Design review of a minibinder against a Thermoprotei lipoate-protein ligase

The starting design was a 66-residue minibinder that laid several strands, a helix and their neighbouring loops against a lipoate-protein ligase from Thermoprotei. The target sequence may represent a single domain of the enzyme.

Target: MHVLYSEKKMRKGLMRVKVETDEQRVIQSITITGDFFLLPEDALWKLEERLKGAKLERNEIIKKIEQVFEETGAIVVGSTPQEIAEVILEAREP

Starting design: GEYYRRYYSVKLEYDEKKGLVLVYAWESPNAPPMIKEYEVEDVEDKVLEDAKQGKEFDEVRSYINQ

This is the structural model for those sequences.
Amino acid sequence: MHVLYSEKKMRKGLMRVKVETDEQRVIQSITITGDFFLLPEDALWKLEERLKGAKLERNEIIKKIEQVFEETGAIVVGSTPQEIAEVILEAREP
Amino acid sequence: GEYYRRYYSVKLEYDEKKGLVLVYAWESPNAPPMIKEYEVEDVEDKVLEDAKQGKEFDEVRSYINQ
């Protein structure tokens, strides 16, 4: 189990990500926090659940994020789906 | 630690005169809202469209780190 962290200064605040992966970099859990609104409320939970089982790799992360936004009709205020993907992909061991 | 806020409701509004998208967030129906302002050029088109419609969301969660 590897625990990875990322933090990014956004225009209107901060975003933090904690990712736990197995030895094959498959996400076991992920927590996304920051100074943004992800609406409707269940969209953030669905995104975190959908990312479980995804490989921590650019194409797969982007695909999962896009799928959740399409399925829920979600919007994010204070960030973008692309920025969320970038912060996830930048996560590293401390 | 990490923690989050739960909101009773969140409403988007568009202030055309100021070129802003406003997020009103109520922790309870009887409290004044927290208000966040975003320039229209800093939000995605879908956000602006929802703000122009005055869209409201119930039981919203936002995460705030200390």
């Amino acid at each position: 189990m590897h625990v990875l962290y990322s933090e990014k200064k956004m225009r209107k605040g901060l975003m933090r990500v904690k990712v736990e992966t197995d030895e094959q970099r498959v996400i076991q859990s992920i927590t996304i926090t920051g100074d943004f609104f992800l609406l409707p409320e269940d969209a953030l939970w669905k995104l975190e659940e959908r990312l479980k089982g995804a490989k921590l790799e650019r194409n797969e992360i982007i695909k999962k994020i896009e799928q959740v936004f399409e399925e829920t009709g979600a919007i994010v205020v204070g960030s973008t789906p692309q920025e969320i993907a970038e912060v996830i992909l930048e996560a590293r061991e401390p | 630690g990490e923690y989050y806020r739960r909101y009773y409701s969140v409403k988007l509004e568009y202030d055309e005169k100021k070129g802003l998208v406003l997020v009103y967030a109520w922790e309870s129906p009887n409290a004044p809202p927290m208000i966040k302002e975003y320039e229209v050029e800093d939000v995605e088109d879908k956000v602006l469209e929802d703000a122009k419609q005055g869209k409201e969301f119930d039981e919203v969660r936002s995460y705030i780190n200390q």

Much of the interface was hydrophobic. Binder Y7, V23, A25 and M34 gathered around target F37, while binder V10, F57 and V60 rested on target L39. A target strand carrying I75 and V77 met binder V23, Y38 and the helix residues K46, V47 and D50, with binder E44 nearby against target T80. Salt bridges joined binder D42 to target R11 and binder R61 to target E41.

All structures and effects on binding described here were computed, and none was measured. Each candidate was made from, and compared with, the working design, meaning the best one up to that point. Every swap was in the binder.

The first candidate, E44->K, had weaker predicted binding. The loop glutamate had packed against target T80, and with lysine the binder could no longer be placed on the target with confidence. The charge reversal may have mattered, but there were no reliable new contacts to check that against.

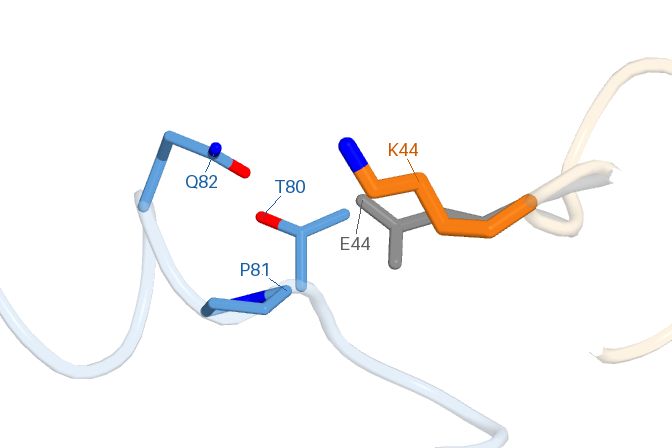
Binder E44->K beside target T80, P81 and Q82, with the old side chain in gray, the new one in orange and target residues in blue. The close-ups each come from a single predicted structure, whose polar contacts are dashed; the text goes by what most predictions agree on, which may be fewer bonds.

E44->V was predicted to weaken binding. Valine is short, branched and nonpolar, and may have lacked the reach that let glutamate touch target T80. Here too the binding arrangement became uncertain, so the glutamate stayed.

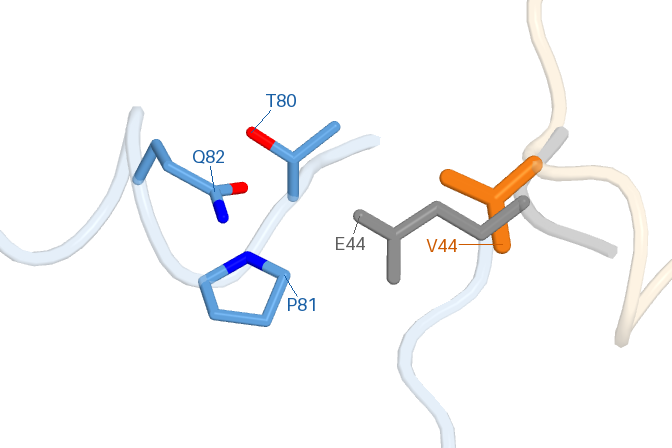
Binder E44->V with target T80, P81 and Q82.

With V23->I, the design was a poorer predicted binder. This residue, on the second strand, packed against target F37 and V77 both before and after the swap. The unchanged partners did not explain the loss, though isoleucine's extra carbon may have crowded a space that valine already filled.

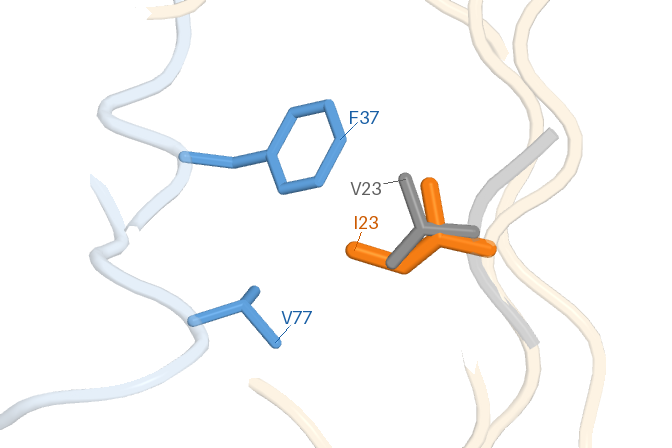
Binder V23->I with target F37 and V77.

The L12->F candidate was expected to be a weaker binder. Leucine, on the first strand, had only grazed target I75, and phenylalanine left the complex without a dependable arrangement. A rigid ring may not have fitted there, even though the leucine made so little contact with the target.

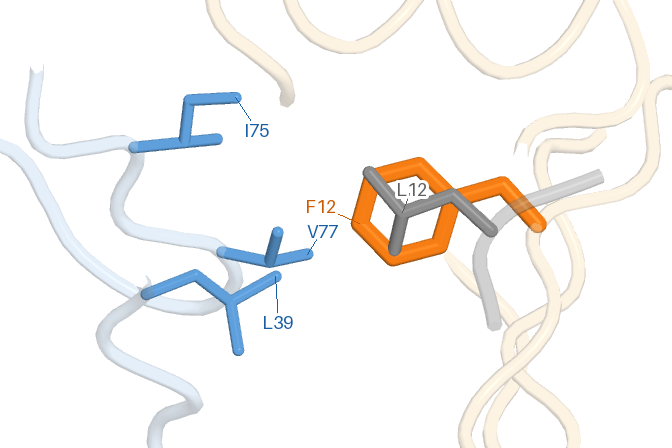
Binder L12->F with target L39, I75 and V77.

For E44->Y, predicted binding was stronger. Where glutamate had reached only target T80, tyrosine packed against target I75, V76, T80 and P81 and formed a hydrogen bond to the backbone of V76. Tyrosine pairs a broad nonpolar face with a hydroxyl at its tip, a plausible match for a patch offering both hydrophobic side chains and an accessible backbone. This candidate became the working design.

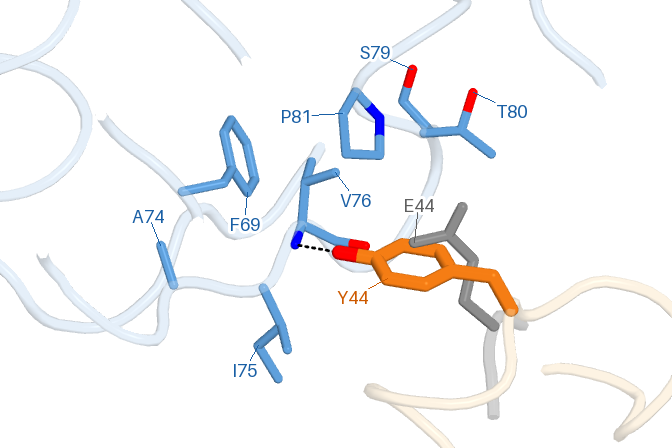
Binder E44->Y with nearby target residues, including I75, V76, T80 and P81.

Y3->F left predicted binding about the same. The swap removed a hydroxyl from a loop near the binder's N-terminus, where neither ring held a steady contact with the target. There was apparently little to gain or lose, and the tyrosine was kept.

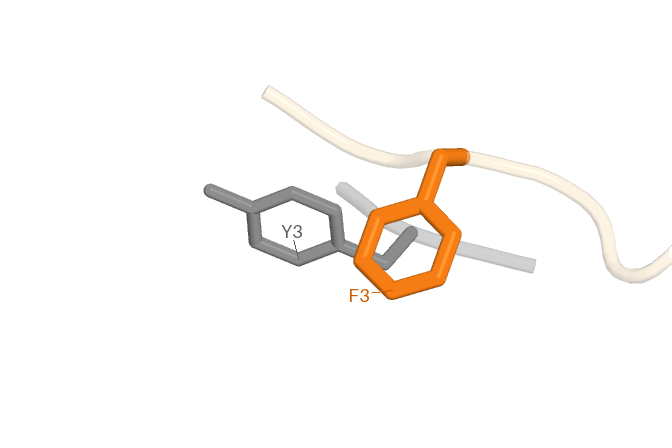
Binder Y3->F, with no target residue close enough to be drawn.

The D50->N candidate was a comparable predicted binder. Aspartate and asparagine are similar in size, and both packed against target I75 from the binder's helix. The negative charge seemed unimportant to that contact, and the working design did not change.

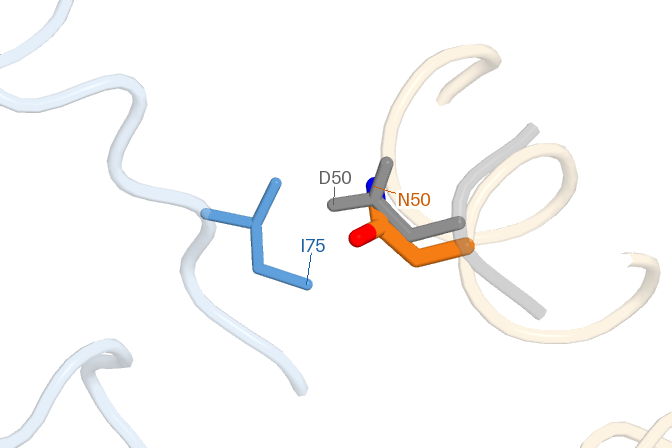
Binder D50->N with target I75.

Combining E2->R, Y38->F, Y44->A and N65->H made predicted binding much weaker. Binder E2 had lightly touched target R16 and T33, and N65 had rested on R16. Binder Y38 had packed against target K12, V77 and G78, and Y44 had covered the patch around V76. No convincing placement remained afterwards. Losing the ring and hydrogen bond at position 44 was a plausible cause, as was putting an arginine near target R16, but the swaps could not be judged separately.

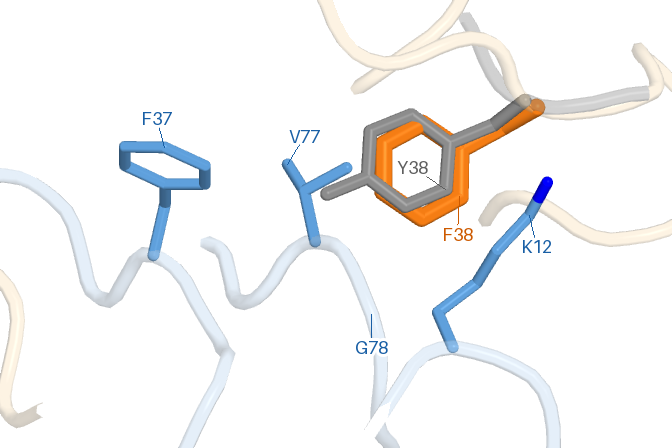
Binder Y38->F, one of the combined swaps, with target K12, F37, V77 and G78.

V60->E gave a better predicted binder. The loop valine had packed against target L39, whereas the glutamate made no steady contact with the target, so the contacts did not account for the gain. A charged residue might have suited a loop facing solvent, or changed how that loop settled. The swap joined Y44 in the working design.

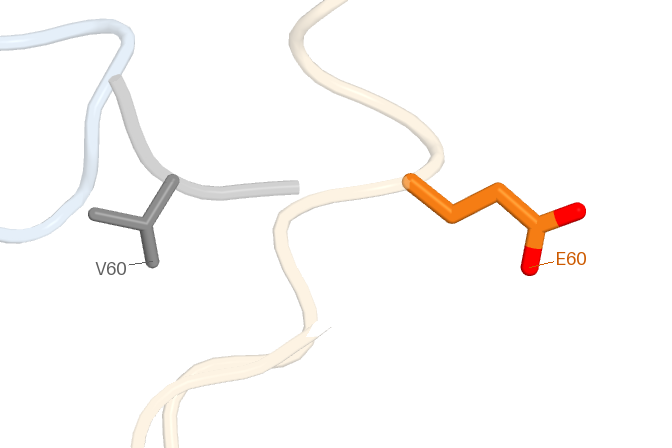
Binder V60->E, with the old binder laid onto the new pose and no target residue close enough to be drawn.

The reversal Y44->E was predicted to weaken binding. Glutamate kept the contact with target T80 but gave up I75, V76 and P81, along with the backbone hydrogen bond. The preference for tyrosine therefore held with E60 present, and Y44 stayed.

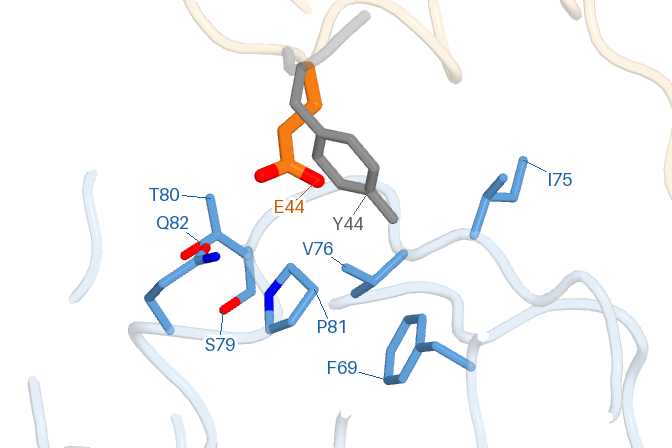
Binder Y44->E with nearby target residues, including I75, V76, T80 and P81.

A candidate carrying M34->E, Y44->F, F57->Y and Q66->N was expected to be a far weaker binder. Before the swaps, binder M34 had packed on target F37 and binder F57 on target L39, P40 and I75, while Q66 had no lasting contact. Afterwards the binder had no reliable position. The swaps put a charge beside an aromatic ring, added a hydroxyl at a hydrophobic contact and removed the hydroxyl that could bond to target V76. Any of these could have been costly, so the result did not establish how F44 would fare alone.

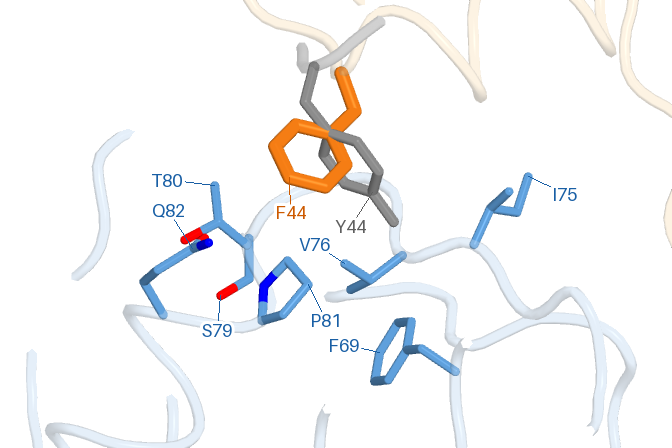
Binder Y44->F, one of the combined swaps, with target residues including I75, V76, T80 and P81.

E59->R made little difference to predicted binding. The loop glutamate had packed against target P40 and E41 and hydrogen-bonded to the E41 backbone. Arginine still packed on E41 and formed a salt bridge with it, but lost the P40 contact and the backbone bond. The exchange appeared roughly even, and it was not adopted at this point.

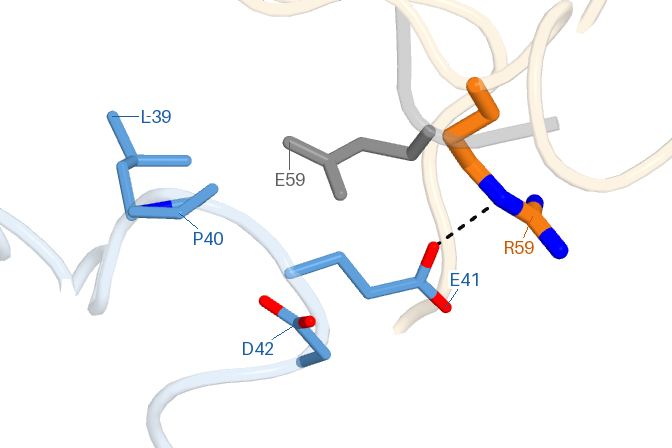
Binder E59->R with target L39, P40, E41 and D42.

With K36->E, predicted binding was essentially unchanged. Both side chains packed against target F37 from the third strand, and glutamate added a salt bridge to target K12. Charge pairs at a protein surface often yield little because both partners must shed water, which may have applied here. The lysine remained.

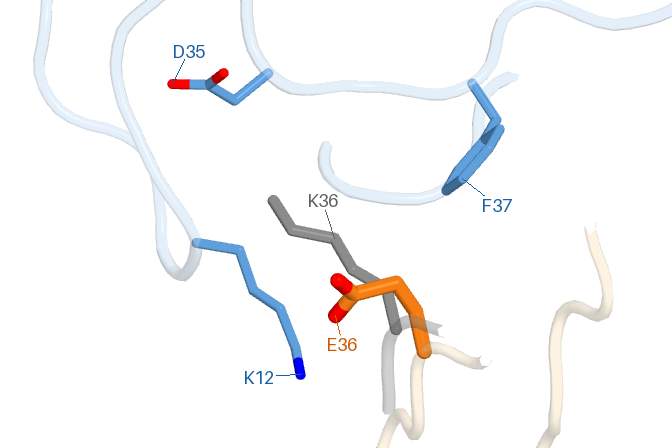
Binder K36->E with target K12, D35 and F37.

D50->F was expected to bind about as well as the working design. Phenylalanine packed on target I75, as aspartate had, and found no further partner. With acidic, neutral polar and aromatic side chains all faring alike, position 50 looked like a tolerant edge of the interface. The swap was set aside.

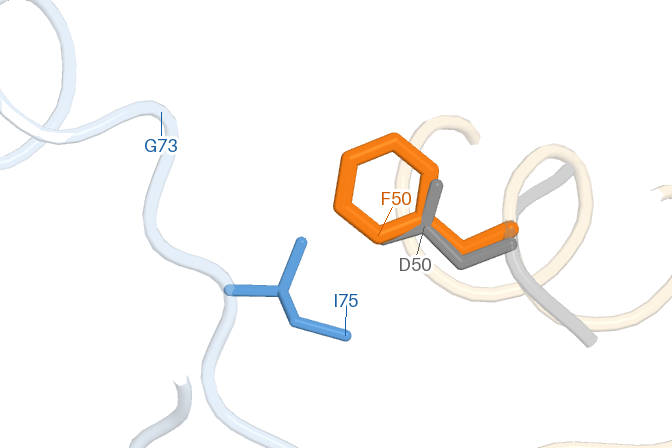
Binder D50->F with target G73 and I75.

V47->K was predicted to weaken binding sharply. The helix valine had packed against target I75 and V77, but lysine held no steady contact and the binder shifted. Binder Y44 lost target T80 and its hydrogen bond to V76, and binder K46 came away from I75. New contacts from binder R6 to target W45 and binder V10 to target E41, including a backbone hydrogen bond, did not compensate. The likely reason was that a long, charged side chain could not be buried against this hydrophobic strand.

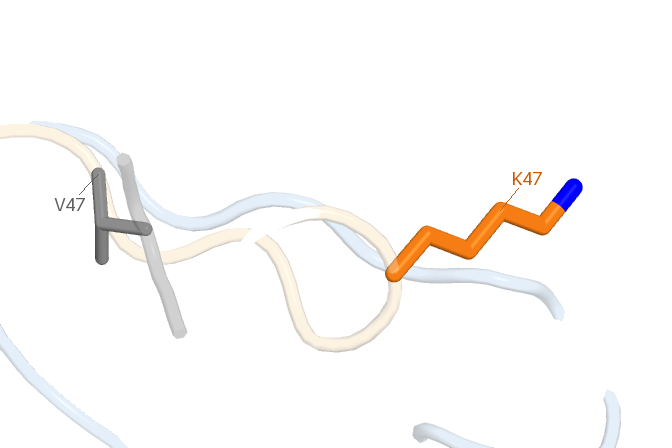
Binder V47->K, with the old binder laid onto the new pose and no target residue close enough to be drawn.

Together, Y3->F, D50->N, D58->K and E59->R produced stronger predicted binding. Binder F3 brushed target G34 as well as T33, N50 kept the contact with I75, and R59 again traded P40 and a backbone bond for a salt bridge to E41. Position 58 had no steady target contact before or after. Elsewhere, binder L12 gained packing on target V77 and binder K36 on target K12, while binder A25 lost F37.

Three of these swaps had been neutral singly, and D58->K was never tried alone, so no one swap could take the credit. A more positive charge near target E41 or a small resettling of the interface might have helped. All four were carried into the working design.

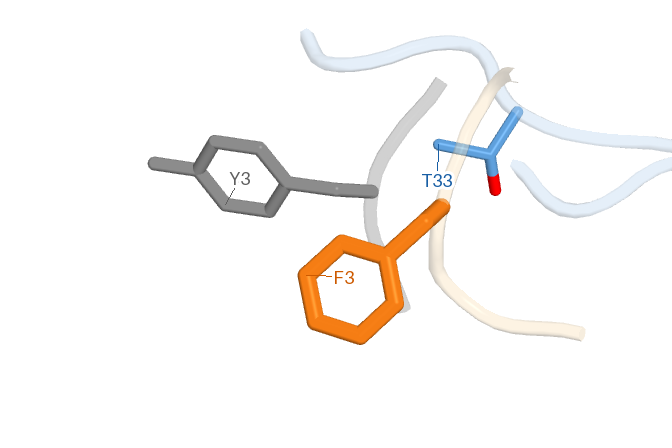
Binder Y3->F, one of the combined swaps, with target T33.

The Y44->M candidate was a poorer predicted binder. Methionine still packed against target T80 and P81 but lost both the packing and the hydrogen bond at V76. Binder A25 regained target F37, while binder L12 left target V77 and binder K36 lost its packing and backbone hydrogen bond with target K12. A flexible hydrophobic chain apparently could not replace tyrosine's ring and hydroxyl, and Y44 was retained.

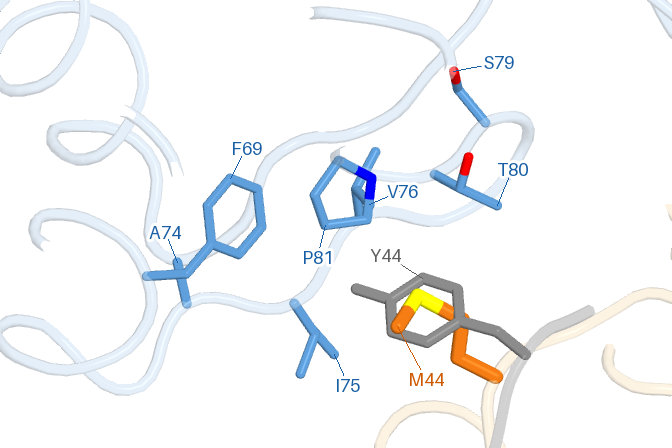
Binder Y44->M with nearby target residues, including V76, T80 and P81.

The best design overall carried Y3->F, E44->Y, D50->N, D58->K, E59->R and V60->E. It was a far better predicted binder than the starting design, and its interface was modelled with confidence.

Final design: GEFYRRYYSVKLEYDEKKGLVLVYAWESPNAPPMIKEYEVEDVYDKVLENAKQGKEFKRERSYINQ

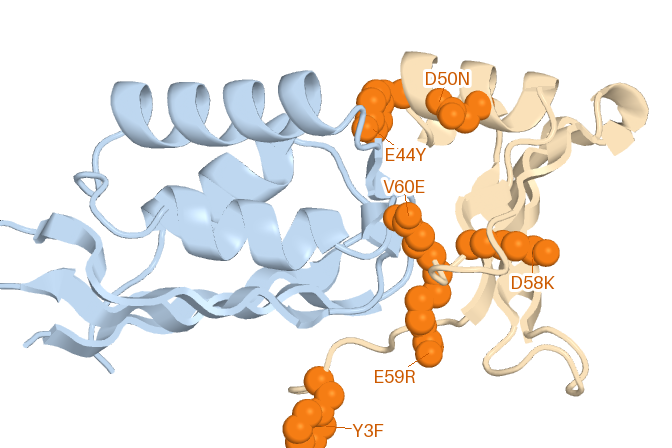
The whole final complex, with the target in pale blue, the binder in pale orange and side chains that differ from the start as orange spheres.

The predictions favored a binder that covered the target's hydrophobic strands with closely fitted side chains. Target F37 was met by binder Y7, V23, M34 and K36, and target L39 by binder V10 and F57. Target I75 and V77 were covered mainly by binder V47, L12, V23, Y38 and F57. Valine was preferred to isoleucine at 23 and strongly preferred to lysine at 47, and leucine was preferred to phenylalanine at 12. At position 44 the favored residue was tyrosine, with its ring against target V76, T80 and P81 and a hydrogen bond to the V76 backbone.

Around that core, binder Y4 packed on target F36 and L44, binder K36 and E37 hydrogen-bonded with target K12, and binder D42 and R59 paired with target R11 and E41. Positions 3, 36, 50 and 59 tolerated the substitutions tried, and position 60 did better with glutamate than valine, but new salt bridges alone brought no clear predicted gain. The predictions argued against extra bulk at 12 or 23, a positive charge at 47, and giving up the tyrosine at 44.